# Designing a minibinder for pyridoxamine 5'-phosphate oxidase

We start with a helical minibinder of 87 residues, which lays its second and third helices against pyridoxamine 5'-phosphate oxidase from Campylobacterales. Nobody has measured binding here: every structure and outcome is a computed prediction.

Here is the target: MMDLKEIAQFLDDNAPAFLATLGTCGNPRVRPIQSPLLVGDKIYFCTANTKGLFKHIKNYNDIEFCSCAKDGTFLRLRANAVFEPNLEVKKMMFKKYPYLVNLYETPQNPKFEVFYLDHLSARMQFMNGEFKLFKA

And here is the starting binder: GIDLDELSEEELALLAKLSPKAQKVFEKYQKAYKTVKEAGAKGEGIGSVSATGLFLIWSLMDEYEDELSEKELQKLFRLIMSYYRRN

Modelled complex:
Amino acid sequence: MMDLKEIAQFLDDNAPAFLATLGTCGNPRVRPIQSPLLVGDKIYFCTANTKGLFKHIKNYNDIEFCSCAKDGTFLRLRANAVFEPNLEVKKMMFKKYPYLVNLYETPQNPKFEVFYLDHLSARMQFMNGEFKLFKA
Amino acid sequence: GIDLDELSEEELALLAKLSPKAQKVFEKYQKAYKTVKEAGAKGEGIGSVSATGLFLIWSLMDEYEDELSEKELQKLFRLIMSYYRRN
Repeated sequence: MMDLKEIAQFLDDNAPAFLATLGTCGNPRVRPIQSPLLVGDKIYFCTANTKGLFKHIKNYNDIEFCSCAKDGTFLRLRANAVFEPNLEVKKMMFKKYPYLVNLYETPQNPKFEVFYLDHLSARMQFMNGEFKLFKA
Repeated sequence: GIDLDELSEEELALLAKLSPKAQKVFEKYQKAYKTVKEAGAKGEGIGSVSATGLFLIWSLMDEYEDELSEKELQKLFRLIMSYYRRN
């Protein structure tokens, strides 16, 4: 079994992850995402509410990520994305990712959103055929 | 403002062909990437500086896709990519 710290560390080490969402027309949509932040028992990400992924998640919040290490280890995550009006997490995002100042100026920017992964399930697949699971 | 001293002659020419809105997007990129590099030099950054630099390109292109014409986006991408590769 793996834990959230291992998942968050893998995402940090093997950025970007690739996030799949259901498009508003019902088709799959995919893009890179790079902002994992572990706070307590939740992994957060940030985005702008002007991006397509925000609209997709507001319409249907079941999502999947994948990330692959250079050695071929493959992480797949499934979750329900939940946007949260949490200024303290937003401030922590700016601390972890200082370049956000150049994009949003302040954590209070009305375009700046954070979401966490609810009902997270994950599978890490190793090249030797072994795997690790997580289920929240 | 844009740090013109960091740009090559070719990049200055590309910049001059951009609209003010596209120039502002380049300014955001230049400042953000300098911040990523400064954090990396201090050991404060998370992950790869170069990978984050690429992610910022994709993120900004995606964010402004509907605000700029296709031709303007191509010119902006050429400028940003040239800057990224040299820095």

On the binder's helix 2, K31, T35 and V36 meet a target helix carrying P98, Y99 and N102. The binder's loop residue I46 rests on target D12 and K96. From helix 3, T52 and L56 lean on target Y99, and T52 also hydrogen-bonds to target Q34. Binder F55 and W58 lie against the target strand at P32, while S59 and E63 meet target K51.

Each round alters the current lead, meaning the best design so far.

## Round 1: T35D

We begin with T35D, and predicted affinity is far lower. This helix 2 threonine sits against target P98 and Y99 and hydrogen-bonds to N102. With aspartate, the binder can no longer be placed reliably, probably because burying a charge against those rings is costly. We keep the starting design.

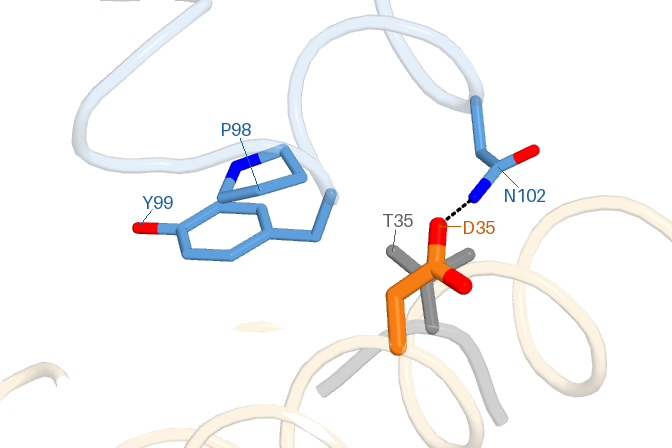
T35D beside target P98, Y99 and N102, with the old side chain gray, the new one orange and target residues blue. Dashes in these pictures mark polar contacts in a single prediction; the discussion ignores those that don't recur across predictions.

## Round 2: F55Y

With F55Y, predicted binding is stronger. Either ring on helix 3 covers target P32, I33 and Q34, so the contacts alone don't explain the gain. Tyrosine may suit a partly polar surface by adding a hydroxyl while keeping the aromatic face. This becomes the current lead.

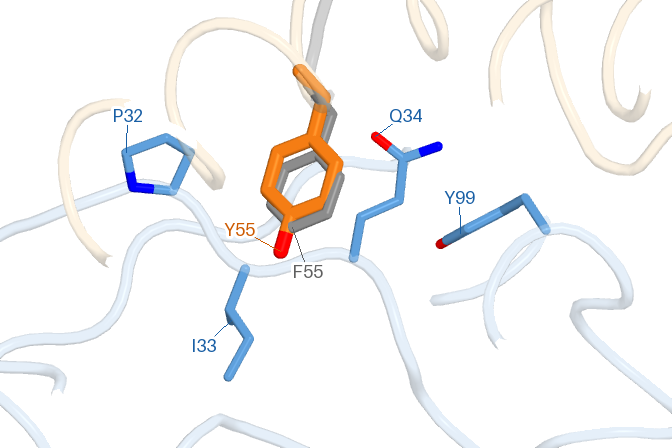
F55Y with target P32, I33, Q34 and Y99.

## Round 3: E63L

Next is E63L, which is far inferior by the score. The helix 3 glutamate lies along target A48 and K51, whereas leucine only grazes A48, T50, L103 and Y104. Leucine may lack the reach, and it has no charge to complement lysine. Gains elsewhere, including a salt bridge from binder K28 to target E105, don't compensate. E63 stays.

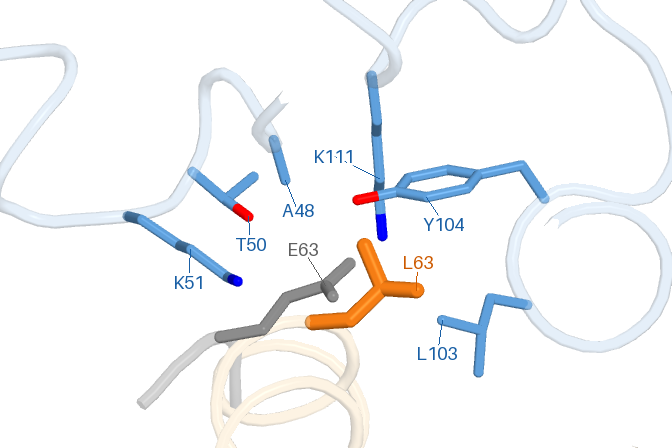
E63L among target A48, T50, K51, L103 and Y104.

## Round 4: S59H

Predicted affinity is lower for S59H. Histidine keeps serine's hydrogen bond to target K51 and also presses against that lysine, while binder D62 gains a salt bridge to it. So added contacts need not help. Perhaps the ring crowds this part of helix 3. We retain serine.

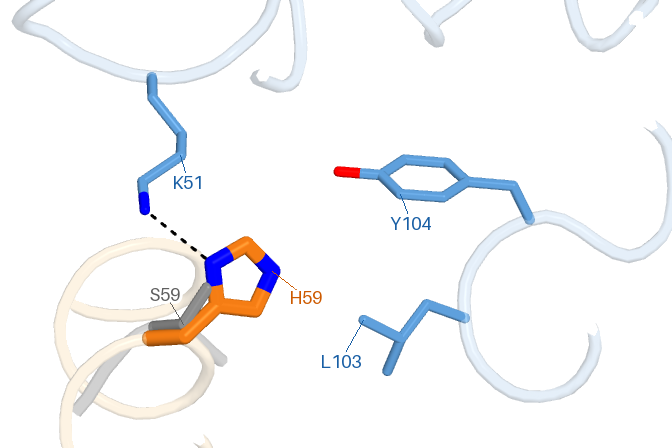
S59H near target K51, L103 and Y104.

## Round 5: Y33W+A39Q+A51R

Together, Y33W+A39Q+A51R give stronger predicted binding. On helix 2, position 33 has no lasting target contact before or after, but Q39 reaches target P98, which alanine does not. On helix 3, A51 merely brushes target Q34, while the long arginine donates hydrogen bonds to the backbone of target D13 and A15. The added reach plausibly helps, though we can't credit any one change. All three enter the current lead.

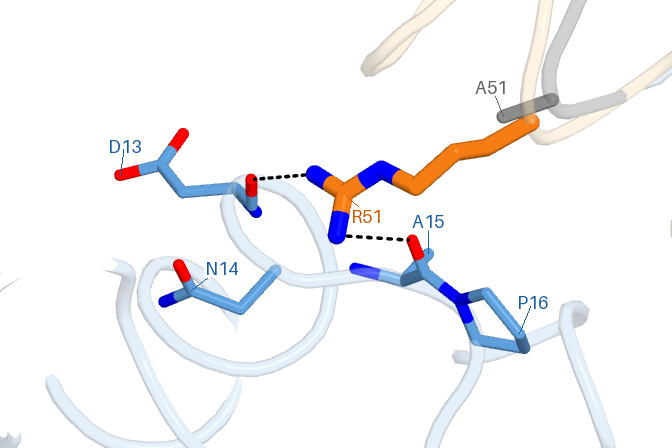
A51R with target D13, N14, A15 and P16.

## Round 6: A32G

A32G makes predicted binding weaker. The helix 2 alanine lightly touches target Y99, N102 and L103, and glycine loses the touch on L103. Although other contacts appear, removing the methyl may loosen the local fit or the helix itself. We keep alanine.

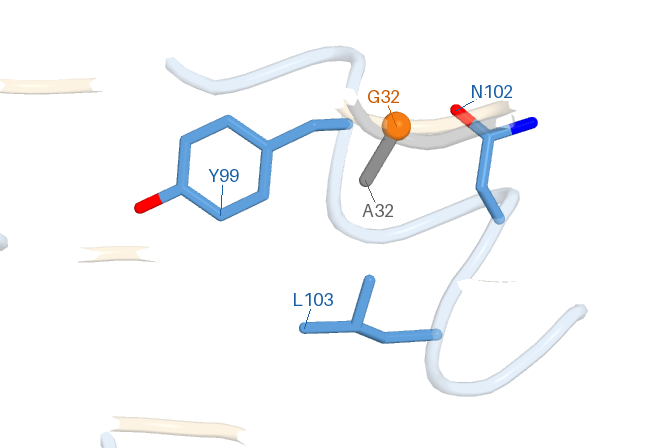
A32G facing target Y99, N102 and L103.

## Round 7: Y55F+L56E

For Y55F+L56E, predicted affinity is much lower. In the current lead, Y55 covers target P32, I33 and Q34, and L56 rests on target Y99; the variant has no dependable bound arrangement. Y55F undoes an earlier gain, but phenylalanine is compatible with docking in the starting design, so suspicion falls mainly on the charge at 56. Neither change is kept.

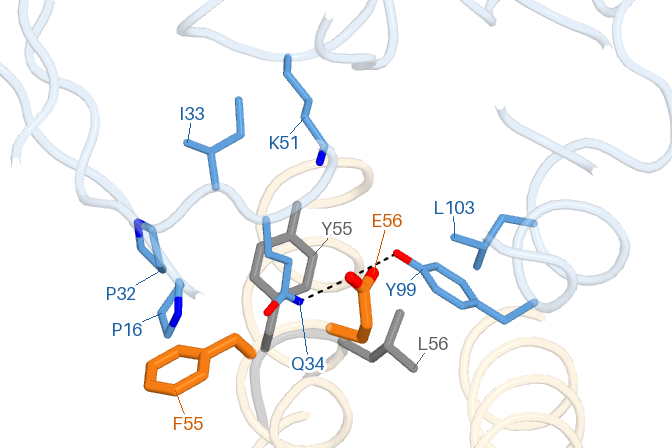
Y55F+L56E with target P32, I33, Q34, Y99 and L103.

## Round 8: A32S+E67Y

The pair A32S+E67Y is inferior by the score. Serine skims target Y99, N102 and L103 just as alanine does, and position 67 on helix 3 trades a faint contact with target K111 for one with T50. Elsewhere, despite some gains, binder K28 and L60 lose contacts with target L103, and E63 loses its hydrogen bond to target Y104. Either change could be responsible, and we drop both.

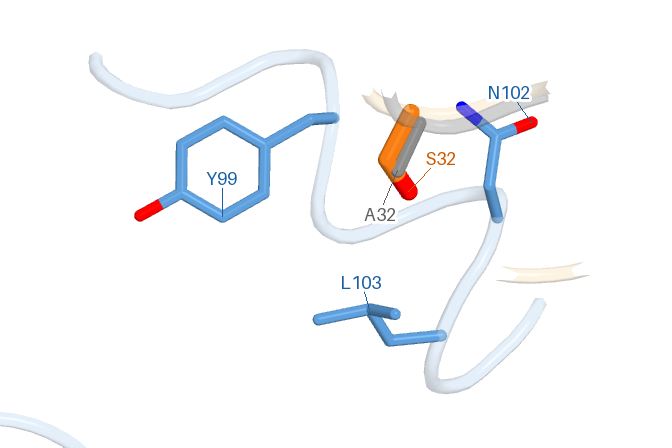
A32S beside target Y99, N102 and L103.

## Round 9: L56D

With L56D, predicted binding is far weaker. Leucine's contact with target Y99 gives way to a complex too uncertain to interpret. This time position 56 changes alone, supporting the idea that this aromatic patch needs a nonpolar partner. The current lead stands.

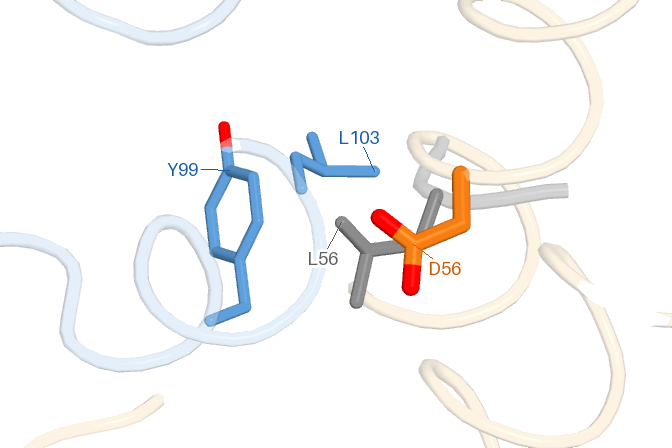
L56D with target Y99 and L103.

## Round 10: E63N

E63N leaves predicted affinity lower. Glutamate touches target A48 and K51 and hydrogen-bonds to Y104; the shorter asparagine holds only K51. Binder K28 also loses its hydrogen bond to the backbone of target L103. Again, reach seems to matter, and we stay with glutamate.

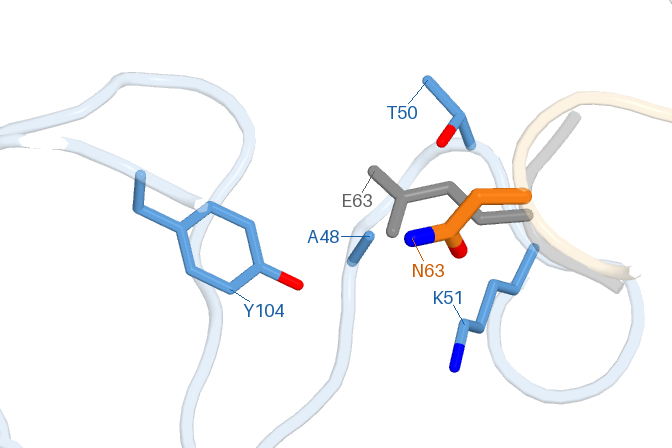
E63N near target A48, T50, K51 and Y104.

## Round 11: L56I

Now take L56I, which is superior by the score. Isoleucine sits on target Y99 as leucine does, and packing is gained between binder K28 and target L103, and between binder T52 and target Y99. A differently branched nonpolar side chain may let its neighbours settle closer. We carry I56 forward.

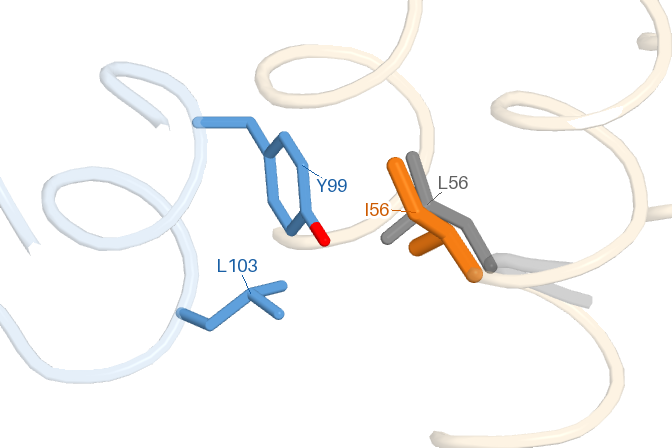
L56I alongside target Y99 and L103.

## Round 12: I46V+Y55E+D62F

Predicted binding is much weaker with I46V+Y55E+D62F. In the loop, valine preserves the contacts with target D12, K96 and Y97. E55 keeps target Q34, adding a backbone hydrogen bond, but gives up P32 and I33. Position 62 shifts from target K51 to R31 and P32, and binder T52 and K28 lose hydrogen bonds. Losing the ring at 55 is a plausible cause, though it isn't tested alone. We discard all three.

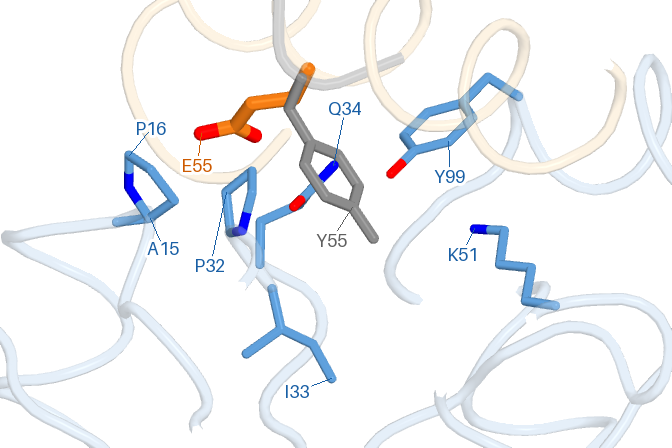
Y55E with target P16, P32, I33, Q34 and Y99.

## Round 13: S59D

S59D gives lower predicted affinity. Serine's hydrogen bond to target K51 becomes a salt bridge, but binder K28 lets go of target L103, and binder E63 comes off target A48. An extra acid near the binder's D62 and E63 may disturb the fit more than the charge pair repays. Serine remains.

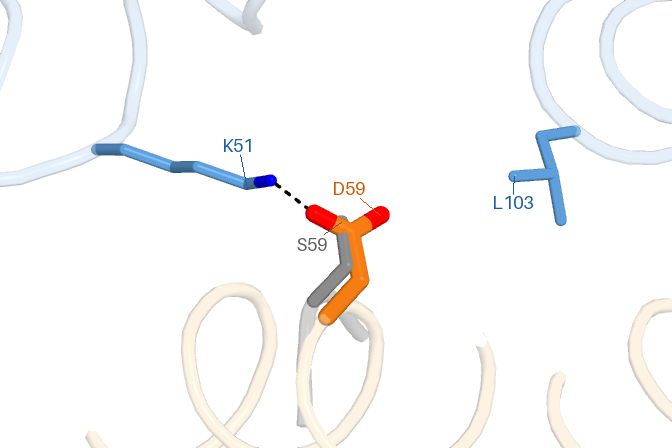
S59D beside target K51 and L103.

## Round 14: F77H

After F77H, predicted affinity is essentially unchanged. Neither side chain on helix 4 makes sustained contact with the target, which probably explains why. Binder W58 gains contact with target P32 without evident benefit, and we keep F77.

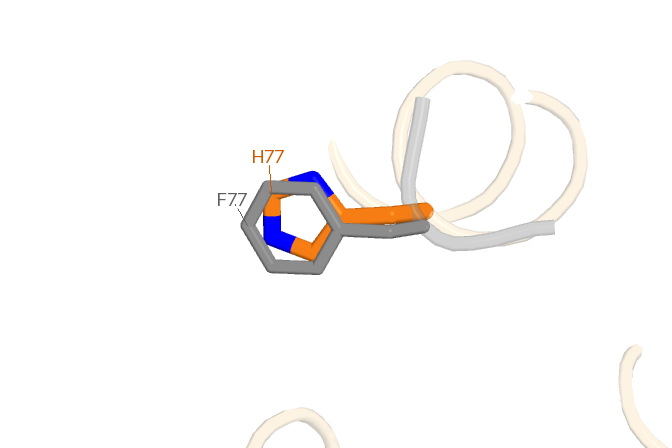
F77H, with no target residue near enough to draw.

## Round 15: E63M+Q74K

E63M+Q74K brings higher predicted affinity. Methionine keeps target A48 and K51, lies against Y104 in place of glutamate's hydrogen bond, and adds a backbone hydrogen bond with T50. Binder K28 trades packing against target L103 for a salt bridge to E105. Position 74 on helix 4 has no stable target contact either way, so the long, flexible methionine is the likelier contributor, though that is unproven. Both join the current lead.

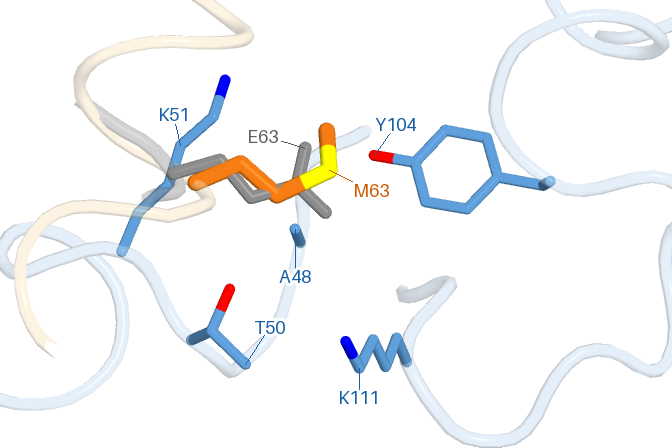
E63M among target A48, T50, K51, Y104 and K111.

## Round 16: I56T+S59T+M63G

By the score, I56T+S59T+M63G is far inferior. The replaced residues engage target Y99 and L103 from position 56, K51 from 59, and A48, T50, K51 and Y104 from 63. Afterwards no trustworthy docking emerges. Helix 3 loses nonpolar surface and may be less stable, but we can't divide the blame. None is retained.

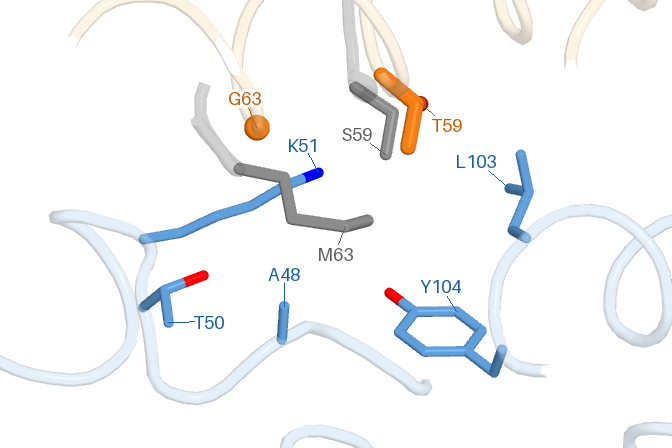
S59T+M63G with target A48, T50, K51, L103 and Y104.

## Round 17: M63V

With M63V, predicted affinity is far lower. Of methionine's partners, valine keeps only target K51, losing A48, T50 and Y104. Helix 2 suffers too: K28 loses its bonds to target L103 and E105, and A32 its packing against target N102. Being nonpolar is apparently insufficient without length, so methionine stays.

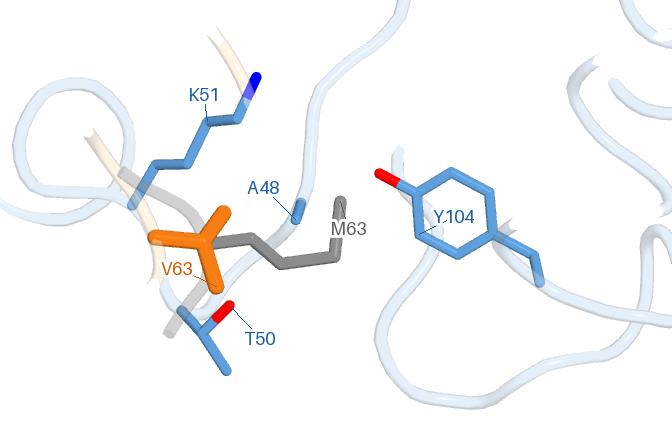
M63V near target A48, T50, K51 and Y104.

## What this target wants

The best design comes from round 15 and carries Y33W+A39Q+A51R+F55Y+L56I+E63M+Q74K. Its predicted binding is far stronger than the starting design's, and its interface is modelled with confidence.

Here is its sequence: GIDLDELSEEELALLAKLSPKAQKVFEKYQKAWKTVKEQGAKGEGIGSVSRTGLYIIWSLMDMYEDELSEKELKKLFRLIMSYYRRN

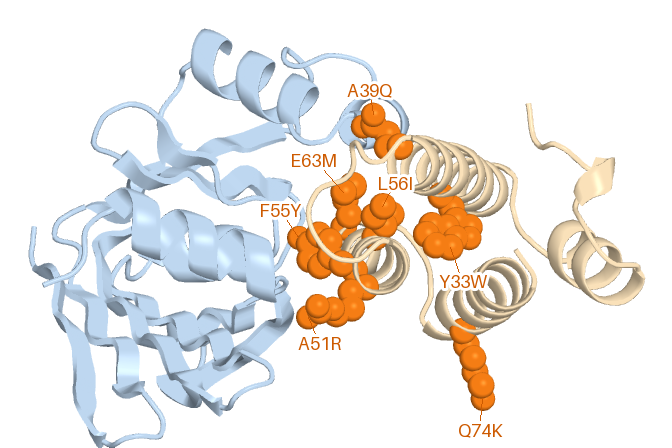
The final complex, with the target pale blue, the binder pale orange and side chains that differ from the start as orange spheres.

The predictions favor an uncharged, closely fitting surface against target P98, Y99, N102 and L103: alanine at binder position 32, threonine at 35 and a nonpolar residue at 56, where isoleucine does best. They favor an aromatic ring at 55, preferably tyrosine, over target P32 to Q34, and a small serine at 59 beside target K51. At 63, they prefer a side chain long enough to span target A48, K51 and Y104, such as methionine or glutamate.

Around that core, binder R51 bonds to the target backbone, and binder K28, D66 and E67 pair with target E105, K55 and K111, respectively, although none of these is tested alone.

The predictions disfavor acids at 35 and 56, glycine at 32, histidine or aspartate at 59, and shorter side chains at 63. Above all, they favor keeping both helices seated, even over gaining a new salt bridge.